# Shaping a nanobody against chorismate dehydratase

The target is chorismate dehydratase from Thermodesulfobacteriales, possibly a single domain of the protein. The site is largely helical, with strands and loops alongside, and mixes nonpolar and charged side chains.

Target sequence: MLKIGLVSYLNTAPLVWGLNKQKTAWGIYEAHPSELNRLLSQGELDMALVSSFEYAAHAENYLLLPDISISATGRVGSVLLFSRLPLEKLSHQEIVLTRASATSVALLKLLLEDFCGLKPLYRPGTYEESRDASAYLAIGDEALILRTKNNFLECHDLAALWMEHTRLPFVFAVLAVRKEAWEQKKDTIKAFARELYLSRAKGTAALGDIAKACRNLTSLGINECLVYLKGIEYDLSGLKQEALRVFFRHLVRRGEIPKLPELKFVEL

Starting nanobody (VHH, 116 residues): QLQLVESGGGLVQAGGSMRLSCAASGSISGYLMGWHRQAPGKQRELVAAIINDLTNYDDSVKGRFTISRDNTKNTVYLQMNSLKVEDTAVYYCARGRSVNLNDPYWGQGTQVTVSS

Co-folded model of the target and the binder:
């Protein structure tokens, strides 16, 4: 049985909306990114949706499923720096960093330090622990809820900042496949990929229904959910692959990963 | 498979208070959790949602209900104050799931009856 890990975020829903829940050829395991990374590295999962940073750090062990990502061109809506000060005043100010995404933390540091020339102080923590800090980096469903509150002076979308400085989309997550799983389970992986591409087509055509389901879980406005979902993209086109390579080159230059990974794909 | 078990429901006078509990068989930390309710003849509707320490509420319960969590006990709570007859419903605990947003993990429900 093919074992597949997915992150439990609302923005994943359009990708998986059309998956047949009664199939027995594969099992889907939803978990936090850190658990998915651990299970994938240990071989307990055959493939998983992982953050771009995590992929880059372990790229020699993985292949990518073609044309699948979680990405944005411009605003992403769910990777947000909430600040009690104007952005340009954040040098020597404390920013509390969510523990939920190493990719988003790496992106924030790149944007603020290298692109904006700022020198903030960082510490990991929760939203509650940010009360005495100047800013908080939130991601995912937490960010989506927090942005409806009037608790901060400014809210900065990290994908929008990335676009301002690079003119490129940003790829937050990719679907990694263990090389051993590909060698052992090719036919099942190909079958799952076909179902996933169909599922994405169904989901992106059904954003209204997905927005209603998101409201039923969060009490956010339907139009707000719809605008958010429309901003998320799920392809890994040539431009998105170039954007990944640009991000990875910055990670190498900053010493965040040891070398530039080569993007290698399974052949479907 | 994640299991959710609600408790704490019962009969209460209007204006009174009640606290519901939802015990999960696994971790709730970092997951979108919620309380929903279903009044007789009505559709199930979200009452309150929580992720980490961030909460959101349906307008009908703001200021009266408080959702909270205890990660060490894998338990979500709903403190209900200033109860009204229209709060009468079966209350369900839920954990969201991206692969089936319309069918989250559900508990079995606990009846809350508010008498006038």
């Amino acid at each position: 049985m093919l074992k597949i890990g997915l992150v439990s975020y609302l923005n994943t829903a359009p990708l998986v909306w059309g998956l047949n829940k009664q199939k027995t050829a594969w099992g889907i395991y939803e978990a936090h990114p850190s658990e998915l990374n651990r299970l994938l590295s240990q071989g307990e999962l055959d493939m998983a949706l992982v953050s771009s940073f995590e992929y880059a750090a372990h790229a020699e062990n993985y292949l990518l499923l073609p044309d699948i990502s979680i990405s944005a061109t411009g605003r992403v809506g769910s990777v947000l720096l909430f600040s009690r000060l104007p952005l340009e005043k954040l040098s020597h100010q404390e920013i509390v960093l969510t523990r939920a995404s190493a990719t988003s933390v790496a992106l924030l540091k790149l944007l603020l330090e290298d692109f904006c020339g700022l020198k903030p102080l960082y510490r990991p923590g929760t939203y509650e622990e940010s009360r005495d800090a100047s800013a908080y980096l939130a991601i995912g469903d937490e960010a989506l809820i927090l942005r409806t509150k009037n608790n901060f002076l400014e809210c900065h979308d990290l994908a929008a900042l990335w676009m301002e400085h690079t003119r490129l989309p940003f790829v937050f997550a990719v679907l990694a496949v263990r090389k051993e799983a590909w060698e052992q389970k090719k036919d099942t992986i190909k079958a799952f990929a076909r179902e996933l591409y169909l599922s994405r087509a169904k989901g992106t055509a059904a954003l209204g229904d997905i927005a209603k389901a998101c409201r039923n879980l969060t009490s956010l406005g339907i139009n707000e959910c719809l605008v958010y979902l429309k901003g998320i993209e799920y392809d890994l086109s040539g431009l998105k692959q170039e954007a990944l390579r640009v991000f990875f080159r910055h990670l190498v230059r900053r010493g965040e990963i040891p070398k530039l990974p080569e993007l290698k794909f399974v052949e479907l | 498979q994640l299991q959710l078990v609600e408790s704490g429901g019962g009969l209460v006078q209007a204006g009174g208070s009640m606290r519901l509990s939802c015990a999960a068989s696994g971790s709730i930390s970092g997951y979108l959790m919620g309380w929903h309710r279903q009044a007789p003849g009505k559709q199930r509707e979200l009452v309150a949602a929580i992720i980490n320490d961030l909460t959101n509420y349906d307008d009908s319960v703001k200021g009266r209900f408080t959702i909270s969590r205890d990660n060490t006990k894998n338990t979500v709570y709903l403190q209900m104050n200033s109860l009204k007859v229209e709060d009468t419903a079966v209350y369900y605990c839920a954990r969201g799931r991206s692969v089936n947003l319309n069918d989250p993990y559900w508990g079995q429900g606990t009846q809350v009856t508010v008498s006038s």

Numbering runs sequentially along each chain and follows no antibody scheme. Every structure and outcome here is computed, and none comes from a measurement. Each variant is compared with the parent sequence, the best design so far.

## G96P and V99L

Problem: What happens when CDR3 takes G96P and V99L?

Solution: The modelled interface improves. Binder Gly96 only grazes the target, whereas Pro96 rests against target Leu10 and Leu217. Binder Leu99 keeps valine's contacts with target Glu30 and also reaches Val16 and Ile28. Added nonpolar packing probably helps, though neither mutation can be credited alone. Both carry forward.

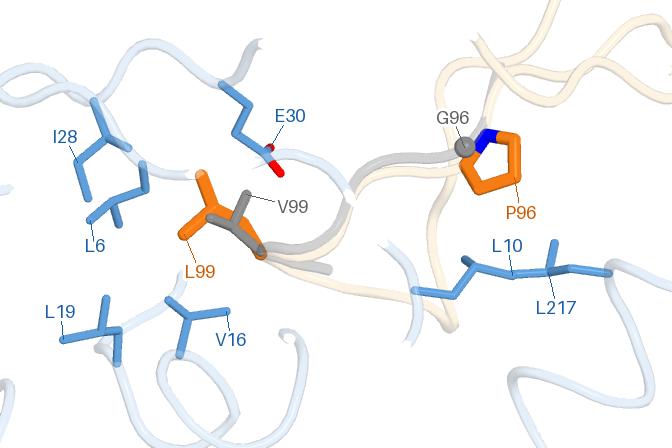
V99L and G96P near target Leu10, Val16, Ile28 and Leu217, with old side chains gray, new ones orange and target residues blue. The close-ups each come from a single predicted structure, whose polar contacts are dashed; the text goes by what most predictions agree on, which may be fewer bonds.

## Y31V and L101F

Problem: How does removing a ring from CDR1 (Y31V) while adding one to CDR3 (L101F) fare?

Solution: It scores far below the parent sequence. Binder Val31 loses tyrosine's contact with target His32. Binder Phe101 keeps target Ala13 but trades Ala213 and Leu217 for Leu10 and Cys214. Valine may be too short, or phenylalanine too bulky.

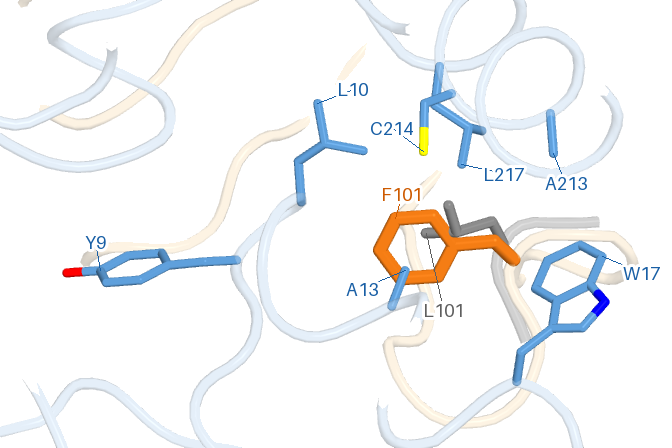
L101F beside target Leu10, Ala13, Cys214 and Leu217.

## Y31R and L54Y

Problem: What about Y31R in CDR1 with L54Y in CDR2?

Solution: This is a much poorer predicted binder. Binder Arg31 still meets target His32, but binder Gly30 loses its hydrogen bond there. Binder Tyr54 keeps target Leu146 while shifting from Tyr127 and Glu142 to Ile145 and Lys149, perhaps because its ring does not fit leucine's place.

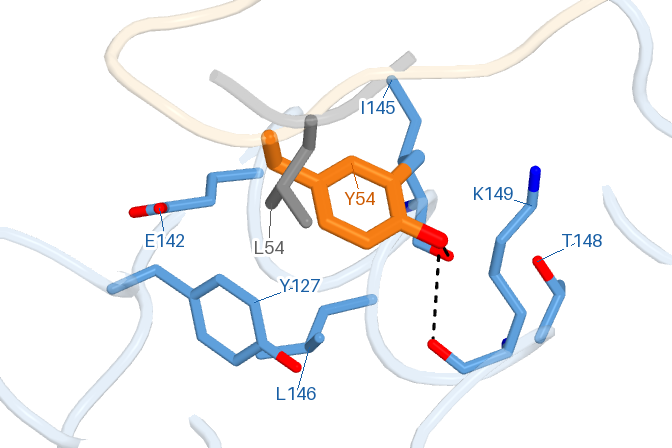
L54Y with target Tyr127, Glu142, Leu146 and Lys149.

## I51N and L99R

Problem: What do two polar replacements, I51N in CDR2 and L99R in CDR3, do?

Solution: They are computed to be strongly unfavorable, and the nanobody cannot be reliably placed. In the parent sequence, Ile51 lies against target Asp141, Glu142 and Ile145, and binder Leu99 against target Val16, Ile28 and Glu30. Losing that nonpolar packing is a plausible cause.

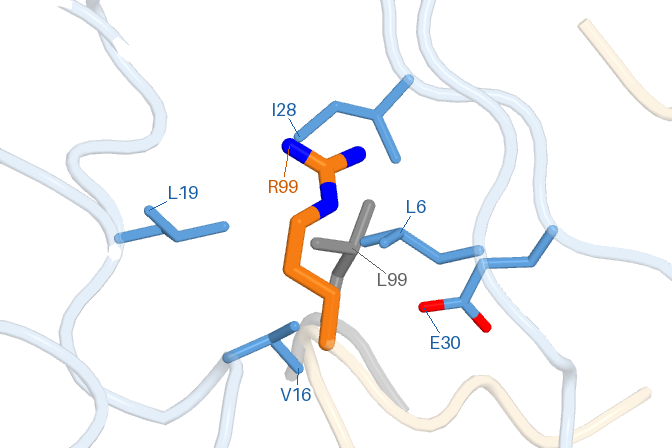
L99R with target Val16, Ile28 and Glu30.

## G30S

Problem: How does G30S, which adds a small side chain to CDR1, compare?

Solution: It scores about level and is not carried forward. Binder Ser30, like glycine, hydrogen-bonds to target His32 through its backbone, which may be why the side chain matters little.

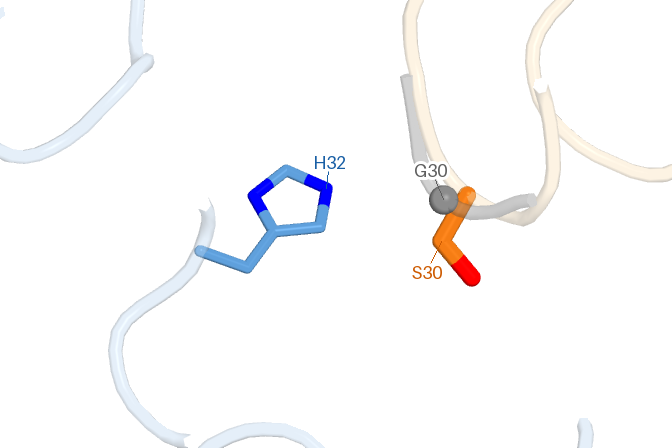
G30S beside target His32.

## I51R and P96Y

Problem: What follows from I51R in CDR2 and P96Y in CDR3?

Solution: The variant scores far below the parent sequence, with no dependable model of the complex. Arginine might seem suited to target Asp141 and Glu142, but may not fit where binder Ile51 does. Tyrosine could likewise crowd binder Pro96's place against target Leu10 and Leu217.

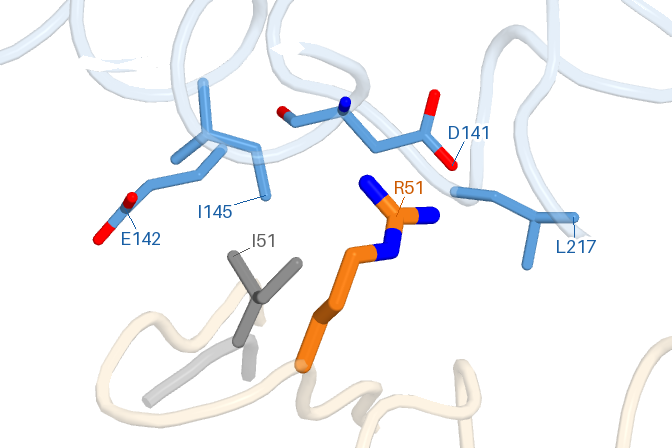
I51R with target Asp141, Glu142 and Ile145.

## L54M and N56G

Problem: How does CDR2 respond to L54M with N56G?

Solution: The modelled interface deteriorates sharply. Binder Met54 retains leucine's partners and adds target Ile145. Binder Gly56, however, loses asparagine's hydrogen bond to the backbone of target Thr218. That loss, or a looser loop, may be responsible, although the mutations are not separated.

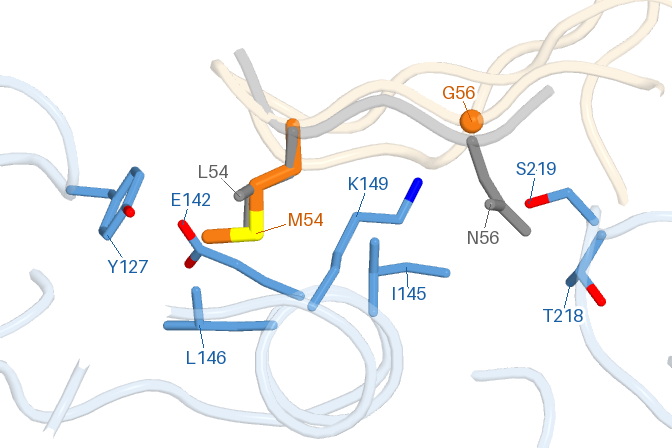
L54M and N56G near target Tyr127, Ile145, Lys149 and Thr218.

## Y57T and P104A

Problem: What is the effect of Y57T in CDR2 plus P104A in CDR3?

Solution: Predicted binding is much poorer. Binder Tyr57 and Pro104 merely brush target Ser219 and Leu217, respectively, and their replacements make no lasting contact. CDR3 also loses packing against target Leu10, Ala13 and Ile28, while new polar contacts appear elsewhere. The original residues may support the loops' shape.

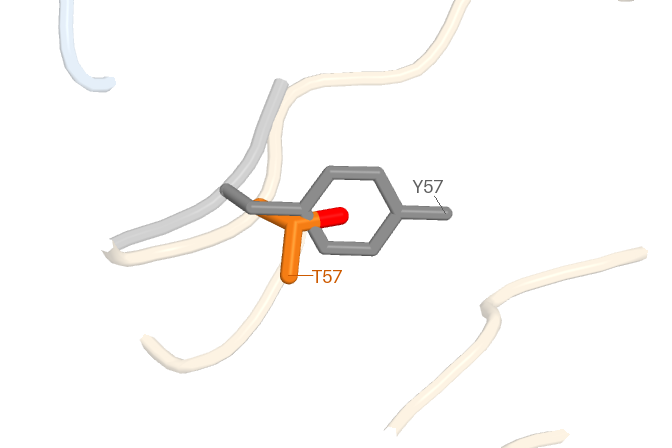
Y57T, with no target residue near enough to draw.

## G30D and L101D

Problem: Suppose aspartate enters CDR1 and CDR3, as G30D and L101D. What then?

Solution: The pair is computed to be highly unfavorable, leaving the binding arrangement uncertain. Binder Leu101 normally sits among target Ala13, Ala213 and Leu217, where burying a charge is probably costly. Binder Asp30 might also disturb glycine's backbone bond to target His32.

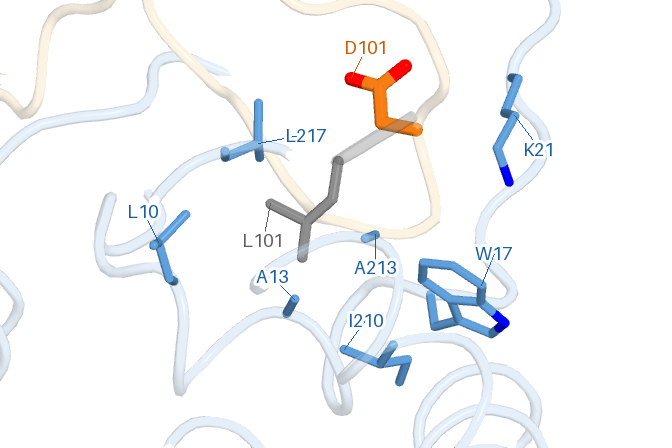
L101D, laid onto the parent's pose, near target Ala13, Trp17, Ala213 and Leu217.

## N52H and D53W

Problem: How do two neighboring rings in CDR2, N52H and D53W, perform?

Solution: They score far below the parent sequence, and no trustworthy placement emerges. Binder Asp53 lies near the like charge of target Glu128, so replacing it looks attractive. Yet binder Asn52 hydrogen-bonds to target Glu142, and losing that bond or adding bulk may outweigh any relief.

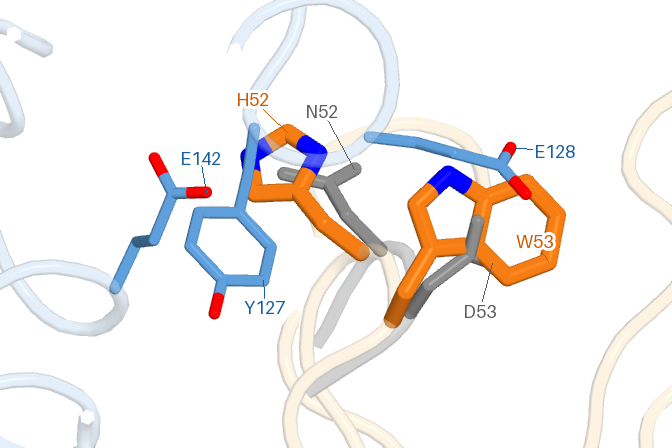
D53W and N52H with target Tyr127, Glu128 and Glu142.

## R97L and L101Y

Problem: Where does a CDR3 carrying R97L and L101Y rank?

Solution: It is a poorer predicted binder. Where binder Arg97 skims target Glu30, leucine makes a backbone hydrogen bond to target Ser8 and touches Thr218. Binder Tyr101 bonds to the backbone of target Ser8 and Tyr9 and reaches Val16 and Trp17, but leaves Ala213 and Leu217. The new contacts apparently do not repay those lost.

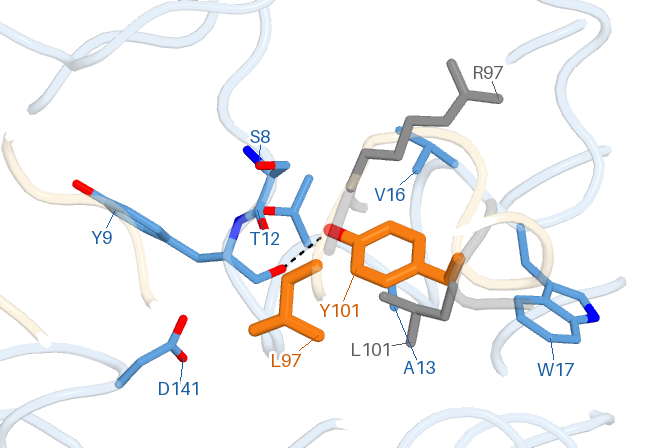
L101Y and R97L near target Ser8, Tyr9, Ala13 and Trp17.

## P96L and R97L

Problem: And if R97L is paired with its CDR3 neighbor P96L?

Solution: The modelled interface deteriorates greatly. Binder Leu96 keeps target Leu217 but loses Leu10, and binder Leu97 hardly engages. Binder Asn56 and Ser98 lose hydrogen bonds to the target backbone, though other bonds form. Proline's rigidity may help organize the loop.

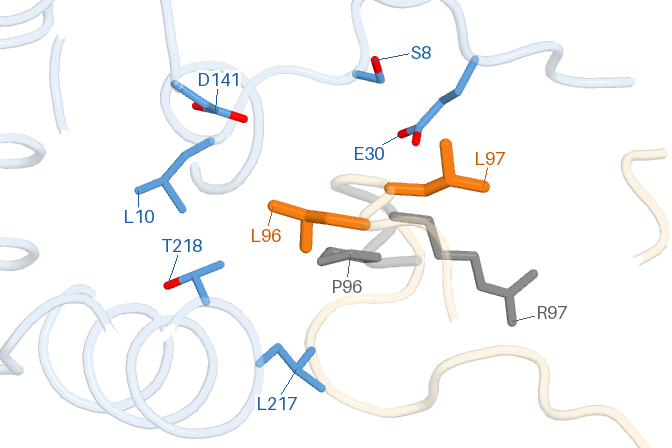
R97L and P96L with target Ser8, Leu10, Glu30 and Leu217.

## L54V

Problem: What does shortening one CDR2 side chain through L54V do?

Solution: The variant scores above the parent sequence and replaces it. Binder Val54 keeps target Tyr127, Glu142 and Leu146 and adds Ile145, while other contacts shift both ways. This mutation stands alone and earns the credit. Methionine reaches the same partners, so valine's advantage may lie in its compact, branched shape.

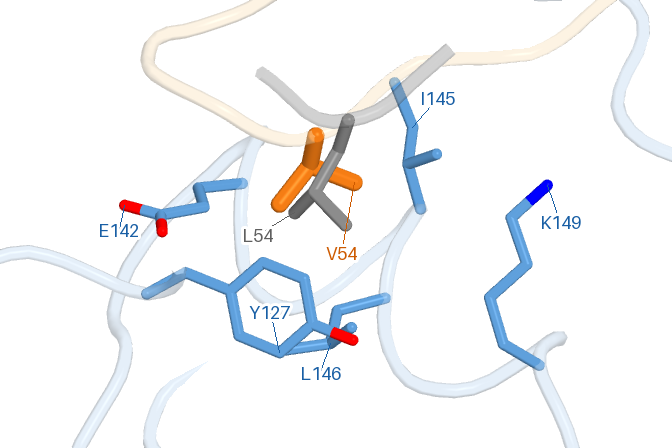
L54V among target Tyr127, Glu142, Ile145 and Leu146.

## S98V and L99M

Problem: What comes of S98V and L99M together in CDR3?

Solution: They are computed to be favorable, and both carry forward. Binder Val98 gives up serine's side-chain hydrogen bonds but extends its packing from target Thr12 to Ser8, Tyr9 and Glu30. Binder Met99 keeps target Val16 and Ile28 and exchanges packing on Glu30 for Leu6 and Leu19. Both retain their backbone hydrogen bonds, so fuller nonpolar burial may explain the joint gain.

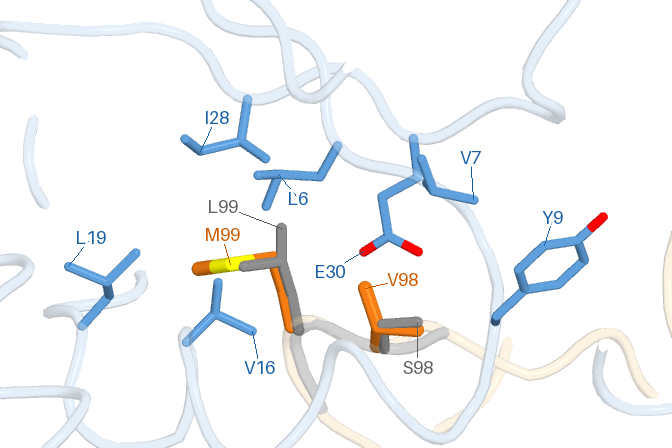
S98V and L99M near target Leu6, Tyr9, Val16, Leu19 and Glu30.

## I51L

Problem: How does I51L, an exchange of isomers in CDR2, turn out?

Solution: It scores below the parent sequence and is dropped. Binder Leu51 meets target Asp141 and Glu142 just as isoleucine does, so the contacts do not explain the difference.

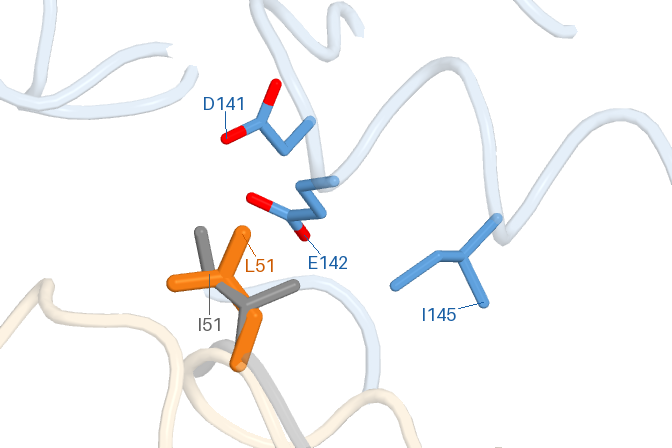
I51L beside target Asp141, Glu142 and Ile145.

## What this target wants

The best design carries L54V, G96P, S98V and V99M relative to the start, and is a far better predicted binder with a confidently modelled interface.

Final sequence: QLQLVESGGGLVQAGGSMRLSCAASGSISGYLMGWHRQAPGKQRELVAAIINDVTNYDDSVKGRFTISRDNTKNTVYLQMNSLKVEDTAVYYCARPRVMNLNDPYWGQGTQVTVSS

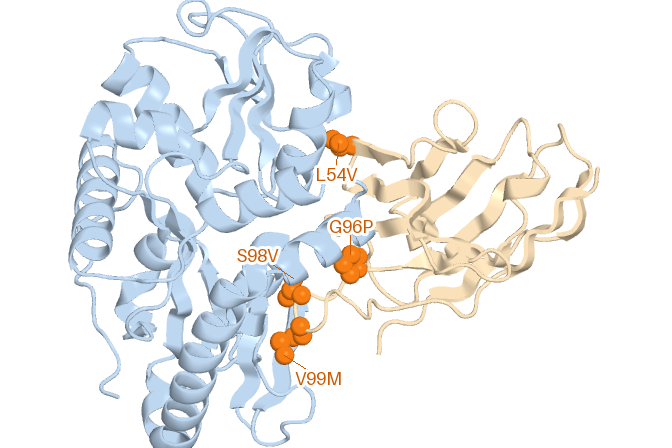
The final complex, with the target pale blue, the binder pale orange and side chains that differ from the start as orange spheres.

In CDR3, the predictions favor fitted nonpolar side chains: Pro96 against target Leu217, binder Val98 beside target Tyr9 and Thr12, and binder Met99 reaching target Leu6, Val16, Leu19 and Ile28. Backbone hydrogen bonds tie this loop to target Lys21 and Glu30, while binder Leu101 spans the helices bearing target Ala13 and Leu217.

In CDR2, they favor beta-branched Ile51 and Val54 near target Glu142, with binder Asn52, Asp53 and Asn56 supplying hydrogen bonds. Binder Tyr31 rests on target His32, and framework Leu46 covers target Asn216 through Ser219.

The predictions disfavor leucine at binder position 51. They also disfavor variants with charge at 51, 99 or 101, new rings at 52 to 54, 96 or 101, or replacements of Tyr31, Asn56, Tyr57 or Pro104. Those warnings come from paired mutations, so each position's share remains uncertain.